Target, allograft inflammatory factor 1: MSQSKDLQGGKAFGLLKAQQEERLDGINKHFLDDPKYSSDEDLQSKLEAFKTKYMEFDLNGNGDIDIMSLKRMLEKLGVPKTHLELKKLIREVSSGSEETFSYSDFLRMMLGKRSAILRMILMYEEKNKEHQKPTGPPAKKAISELP

Starting minibinder, 77 residues: QKKEEERRKKYKKLIKKMQESLKEVMDNDDISSEDKLMILFAMAWIPTNKISEKKLEKIYKLFMEFIEEIKEEAKKQ

The two are predicted to dock like this:
Amino acid sequence: MSQSKDLQGGKAFGLLKAQQEERLDGINKHFLDDPKYSSDEDLQSKLEAFKTKYMEFDLNGNGDIDIMSLKRMLEKLGVPKTHLELKKLIREVSSGSEETFSYSDFLRMMLGKRSAILRMILMYEEKNKEHQKPTGPPAKKAISELP
Amino acid sequence: QKKEEERRKKYKKLIKKMQESLKEVMDNDDISSEDKLMILFAMAWIPTNKISEKKLEKIYKLFMEFIEEIKEEAKKQ
């Protein structure tokens, strides 16, 4: 009973992250096997990118997006909504739970015909990461550097 | 000095317009909850602290085109 130090916490977190990723990989496999999407030559690359972006969200313990996840996202975006409004929103989009939005739900949304512009925005963000420089608002430096 | 201030104003203006558009969508009962969630995710993934004003303007145009398509479809119902 000698080890409740940070090293054990780090291993537990790593195992949970790996378990979570394995679960999402299994869901990706189901979508890859689905004839509905078989014509998309880039499907595997898209699913891998979508998994990576989804895991960046503040997911609950089950790996789902819940009412609190949505509430925090909207607060950061400056468009706060009440708990009741978000509960209604999730009920209308969830296939299996009235209070969570799953990775399977997310993939069906991202792979739908309407999602073309959303996928373009995500691709643009990925290119931006490759050219990204560290830190800072774009305009702040120019004030201090003017002759 | 004036040029840098103009860039900051434009950057804030684009972000504010996107926030206003997201709020309008979220408050519009004719827009499906699935479409509302798509727009929320699209905005949440924009790296507003990490991109140039020029790149933000391109993303803004795509974002607003998407919203306009959704609003037009909601009117036909």

The site is a largely hydrophobic surface with charged edges. The binder's second helix lays Leu37, Met38, Phe41 and Trp45 across a patch that includes target Phe57, Phe101, Phe106 and Met109. Its first helix rests on target Leu74, Leu77 and Val79, and its third on target Ile117, Met120 and Tyr124. All structures and binding effects here come from prediction rather than measurement. Each mutant is built on and compared with the reference, the best design so far.

The first mutant is p.Met26Tyr/p.Phe41Met. Met26 packs on target Leu74, and Phe41 sits among target Phe57, Ile65, Phe101, Phe106 and Met109. Predicted binding is weaker. Tyr26 adds contacts, but Met41 loses target Ile65 and Met109, so a flexible chain probably fills this pocket less well than a ring.

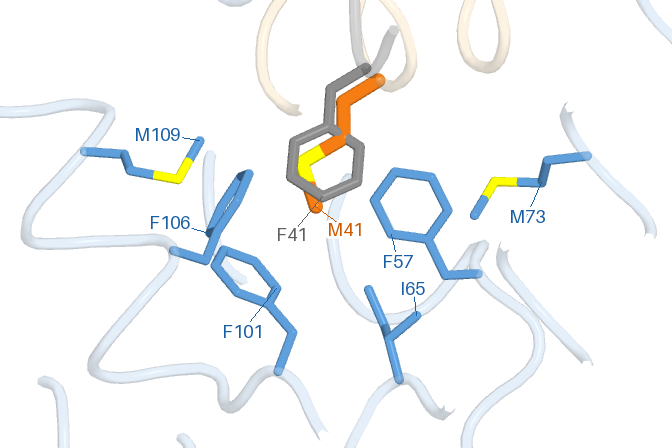
Binder p.Phe41Met near target Phe57, Phe101 and Phe106, with the old side chain gray, the new one orange and target residues blue. Throughout, dashed lines are the polar contacts of just the one model drawn; the description keeps to bonds found in a majority of the models.

In p.Leu22Ile/p.Phe41Leu/p.Glu73Leu, the pocket phenylalanine changes along with Leu22, which touches target Leu77 and Val79, and Glu73, which pairs with target Arg114. The predicted effect is negative. Leu41 misses target Ile65 and Met109, Ile22 leaves target Leu77, and the salt bridges to target Arg114 from position 73 and to target Lys81 disappear. Any of these losses could contribute.

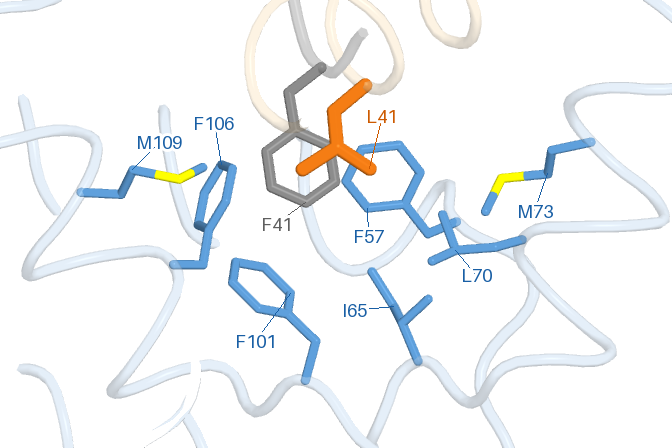
Binder p.Phe41Leu among target Phe57, Ile65 and Phe106.

Next, p.Phe41Met/p.Ala42Gln/p.Lys50Phe alters the same ring, its neighbour Ala42, which grazes target Leu118 and Ile121, and Lys50, a loop residue with no steady contact. Predicted binding is much weaker. The pose shifts, with Met41 leaving target Phe101 and Gln42 meeting target Met120. A longer neighbour may compound the loss of the ring.

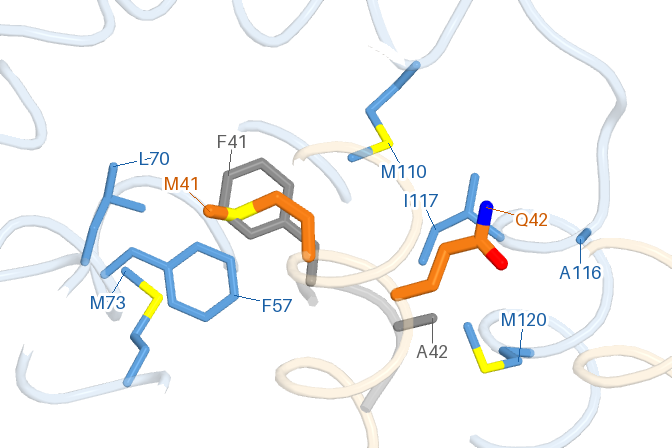
Binder p.Phe41Met/p.Ala42Gln near target Phe57, Met73 and Met120.

For p.Arg8Trp/p.Leu37Ile/p.Leu62Ile, Arg8 starts without a partner, Leu37 touches target Leu89, Val93, Phe101 and Met109, and Leu62 touches target Met120. Predicted binding hardly changes. In a shifted pose, both isoleucines keep most of the packing, suggesting that similar aliphatic shapes fit. Trp8 reaches target Pro137 and Lys141 without evident benefit.

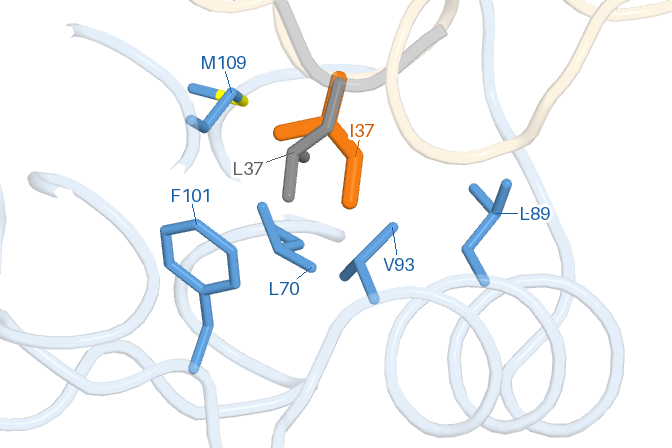
Binder p.Leu37Ile beside target Leu89, Val93 and Met109.

The mutant p.Leu40Ala/p.Lys58Glu replaces a leucine resting on target Leu74 and a lysine that only brushes target Tyr124. Predicted binding is stronger, and this becomes the reference. Ala40 barely reaches the target and Glu58 has no steady partner, but binder Met26, Leu37 and Ala44 pick up target Lys81, Leu70 and Met73, respectively. Less bulk may let the helix settle closer, although the charge reversal could also matter.

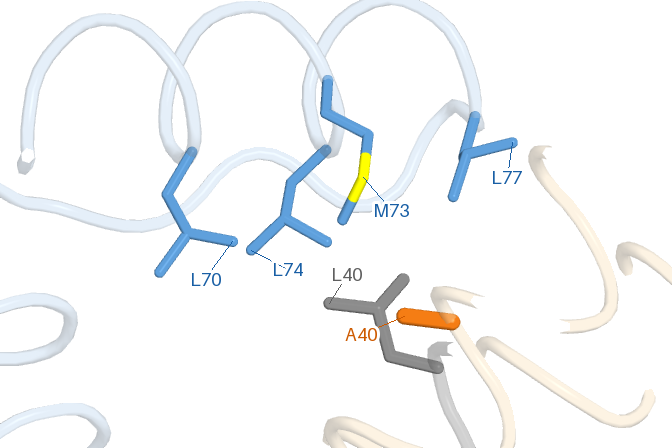
Binder p.Leu40Ala facing target Met73, Leu74 and Leu77.

With p.Leu37Lys/p.Ile70Lys, lysines replace Leu37, now against target Leu70 and Val93, and Ile70, which skims target Arg114. The predicted effect is strongly negative, and no reliable pose emerges. Burying a charge at 37 is a plausible cause, as is bringing a positive charge toward the arginine.

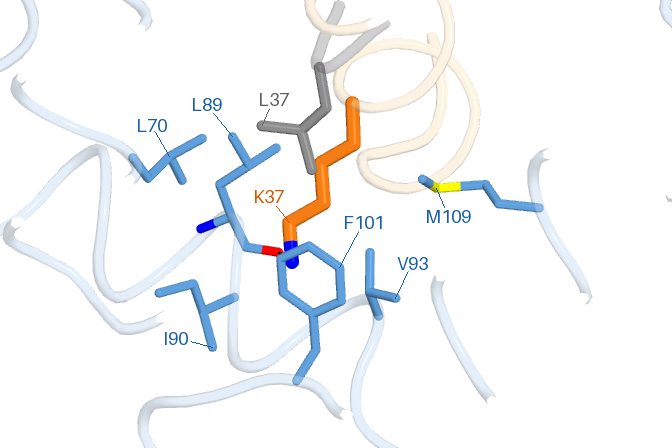
Binder p.Leu37Lys with target Leu70, Val93 and Phe101.

In p.Ala42Leu/p.Phe63Leu/p.Phe66Leu, the outgoing Ala42 grazes target Leu118, Phe63 has no steady contact, and Phe66 packs on target Ile117. The predicted effect is neutral. Leu42 and Leu63 reach target Met120 and Leu66 moves to target Arg114, while the first helix loses contacts with target Leu74 and Leu77. Gains on one flank may offset losses on the other.

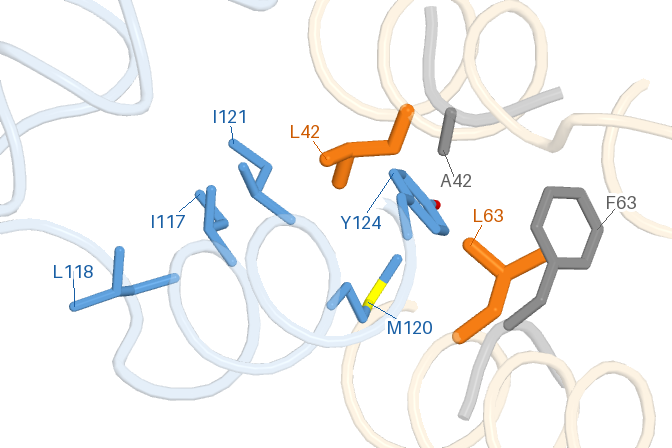
Binder p.Ala42Leu/p.Phe63Leu near target Ile117, Met120 and Tyr124.

Then comes p.Ala40Asn/p.Phe41Leu/p.Glu69Lys. Ala40 lies lightly against target Met73, Leu74 and Leu77, Phe41 fills its pocket, and Glu69 has no target partner. Predicted binding is far weaker. The binder shifts, Leu41 retains only target Phe57, and Asn40 presses on target Leu74. A polar amide on a greasy surface probably adds to the cost of an underfilled pocket.

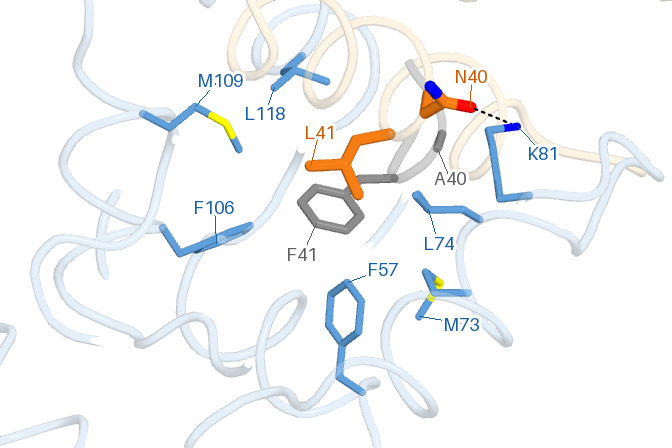
Binder p.Ala40Asn/p.Phe41Leu near target Phe57, Met73 and Leu74.

The pair p.Gln19Lys/p.Glu58Gly removes a glutamine that packs on target Leu77 and hydrogen-bonds to its backbone, plus a glutamate with no steady contact. Predicted binding stays about level. Both new residues barely reach the target, so that hydrogen bond and the glutamate both look dispensable.

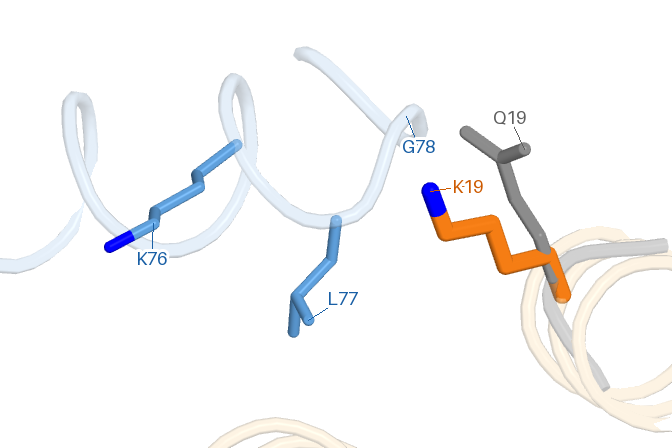
Binder p.Gln19Lys beside target Lys76, Leu77 and Gly78.

In p.Lys61Glu/p.Glu73Tyr, Lys61 starts clear of the target and Glu73 forms a salt bridge with target Arg114. The predicted effect is negligible. Glu61 also stays clear, while Tyr73 packs on the arginine, perhaps compensating for the lost charge pair.

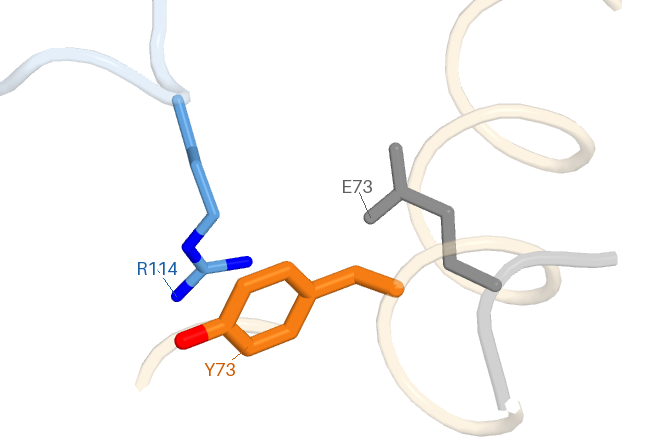
Binder p.Glu73Tyr next to target Arg114.

The replacements p.Met43Leu/p.Lys55Glu/p.Phe66Leu involve Met43 on target Leu77, Lys55 loosely beside target Glu125 and Asn128, and Phe66 on target Ile117. Predicted binding is essentially unchanged. Leu43 keeps its contact and Leu66 again moves to target Arg114. Glu55 pairs with target Lys127 but sits near target Glu130, so attraction and repulsion may cancel.

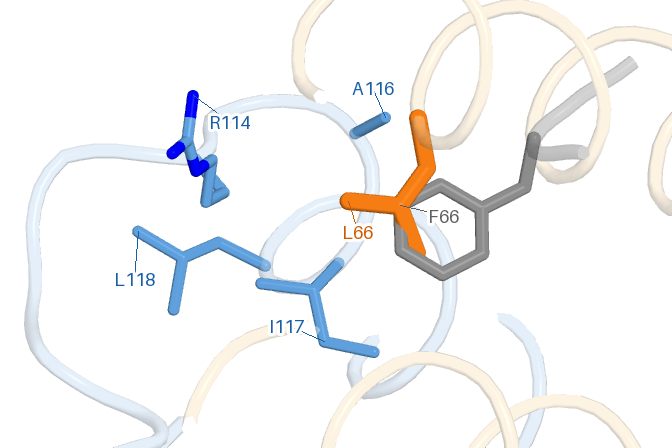
Binder p.Phe66Leu near target Arg114 and Ile117.

With p.Leu22Val/p.Phe41Asp, the residues exchanged are Leu22, on target Leu77 and Val79, and the phenylalanine in the aromatic pocket. The predicted effect is sharply negative. Val22 keeps only target Val79, Asp41 merely grazes target Met110, and binder Trp45 loses target Phe106. A short carboxylate is costly to strip of water and cannot fill the pocket, making it the likelier cause.

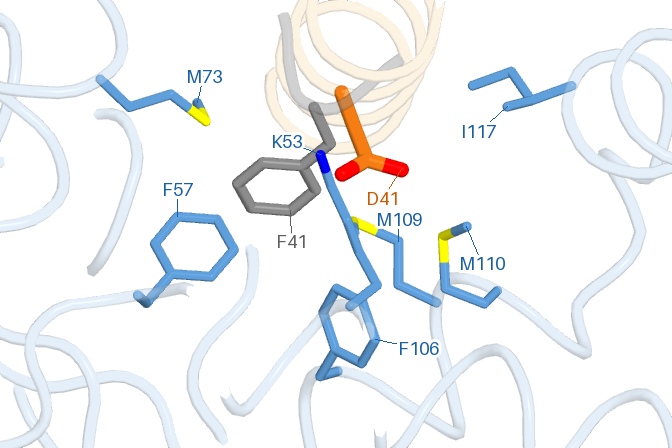
Binder p.Phe41Asp facing target Phe57, Phe106 and Met110.

In p.Ala44Ser/p.Asn49Met/p.Ile59Leu, Ala44 packs on target Met73 and Leu77, while Asn49 and Ile59 have no steady target contact. Predicted binding is stronger, and this mutant takes over as the reference. Ser44 touches only lightly, but Met49 covers target Ile121, Tyr124 and Glu125, with a backbone hydrogen bond to target Asn128. Leu59 packs on target Met120, Ile121 and Tyr124. The wider hydrophobic coverage probably explains the gain, though no replacement is tested alone.

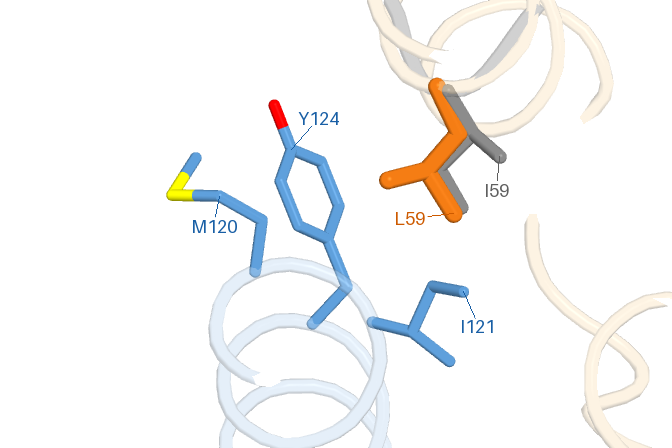
Binder p.Ile59Leu by target Met120, Ile121 and Tyr124, with the old binder laid onto the new pose.

The mutant p.Leu22Phe/p.Ser33Val/p.Asp35Ile changes Leu22, still on target Leu77 and Val79, Ser33, hydrogen-bonded to target Glu92, and Asp35, paired with target Arg114. The predicted effect is negative. Phe22 keeps its contacts and Val33 adds target Val93, but both polar interactions vanish, as does binder Met26's hold on target Lys81. These charged edges seem to suit polar partners.

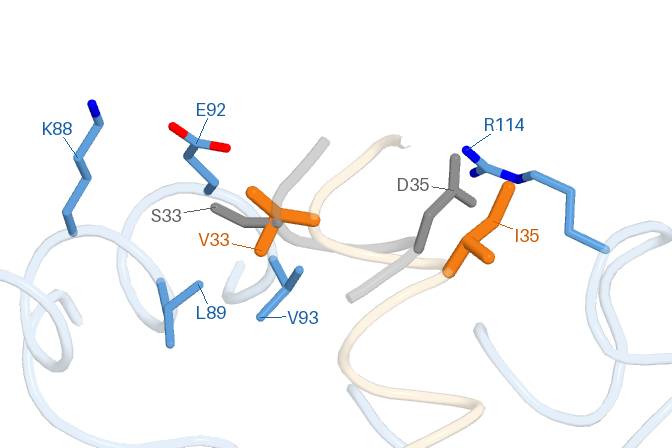
Binder p.Ser33Val/p.Asp35Ile near target Leu89, Glu92 and Arg114.

Next is p.Ile51Val/p.Leu62Gly, where loop residue Ile51 rests on target Asn128 and Leu62 on target Met120. Predicted binding is weaker. Val51 barely reaches its partner, Gly62 has none, and binder Phe41 loses target Ile65 and Leu118. Glycine removes packing and may also loosen the third helix.

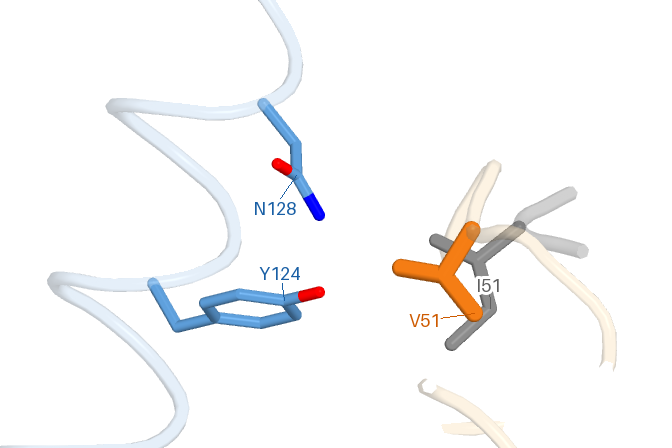
Binder p.Ile51Val near target Tyr124 and Asn128, with the old binder laid onto the new pose.

In p.Arg8Glu/p.Ile31Val, neither original residue has a steady target contact. Predicted binding is about the same. The new side chains make none either, consistent with positions outside the interface.

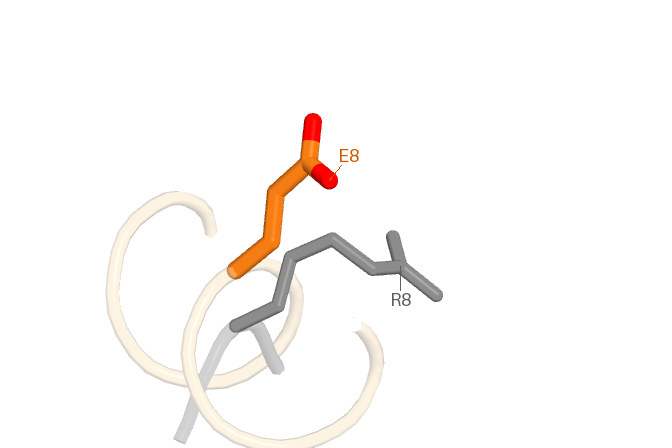
Binder p.Arg8Glu, with no target residue close enough to draw.

The combination p.Gln19Lys/p.Ile51Val/p.Leu62Gly revisits Ile51 and Leu62, on target Asn128 and Met120, and adds Gln19, which by now has no steady contact. The predicted effect is negative. Lys19 stays unpartnered, Val51 skims target Tyr124, and Gly62 touches nothing on the target. The repeated pair is probably responsible, but its members cannot be separated.

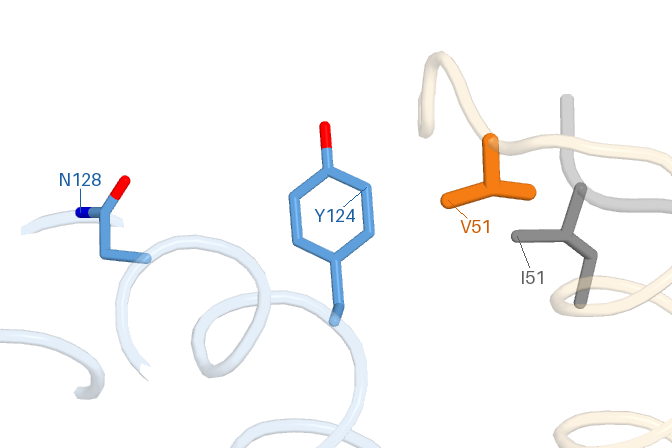
Binder p.Ile51Val beside target Tyr124 and Asn128.

With p.Ile51Glu/p.Leu59Ala, Ile51 on target Asn128 changes together with Leu59 on target Met120, Ile121 and Tyr124. Predicted binding comes out weaker. The pose shifts, Glu51 finds no partner, and Ala59 only grazes target Met120 and Met123. Binder Met38 and Phe41 also lose target Leu118, suggesting that this flank helps seat the central helix.

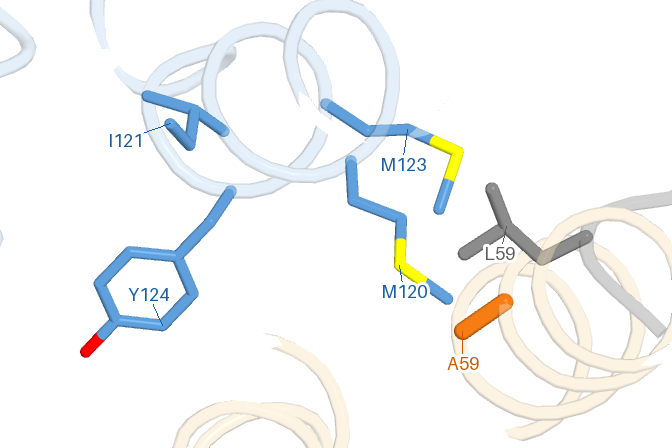
Binder p.Leu59Ala near target Met120, Ile121 and Tyr124.

The best design overall carries p.Leu40Ala/p.Ala44Ser/p.Asn49Met/p.Lys58Glu/p.Ile59Leu. Its interface is confidently modelled, and its predicted binding is stronger than that of the starting design.

Final sequence: QKKEEERRKKYKKLIKKMQESLKEVMDNDDISSEDKLMIAFAMSWIPTMKISEKKLEELYKLFMEFIEEIKEEAKKQ

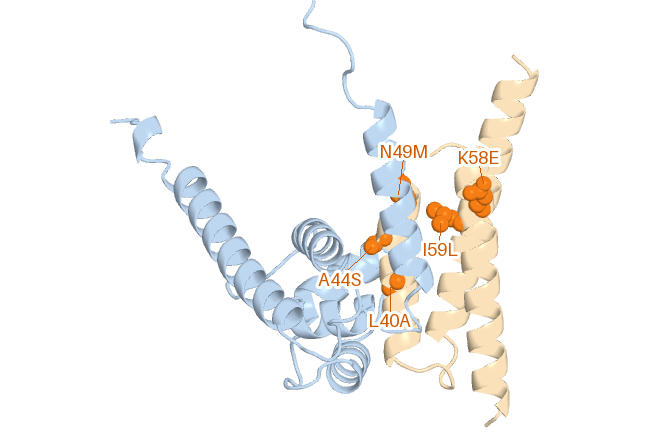
The final complex, with the target pale blue, the binder pale orange and side chains that differ from the start as orange spheres.

The predictions favor a hydrophobic centre built on binder Phe41, in the pocket lined by target Phe57, Phe101 and Phe106. Every mutant lacking that ring has weaker predicted binding, although each carries other replacements too. Beside it, they favor an aliphatic residue at 37 and a small one at 40. Binder Trp45 and Met38 also pack broadly, but neither is varied.

On the flanks, the favored design has binder Met49, Ile51, Leu59 and Leu62 covering the target helix from Met120 to Asn128, and binder Leu22 and Met26 over target Leu74, Leu77 and Val79. At the edges, it keeps binder Ser33 against target Glu92 and Asp35 against target Arg114. Binder positions 8, 19, 58 and 66 look tolerant. The predictions argue against charge at 37 or 41, against trimming the hydrophobic side chains at 51, 59 and 62, and against trading the polar pair at 33 and 35 for nonpolar bulk.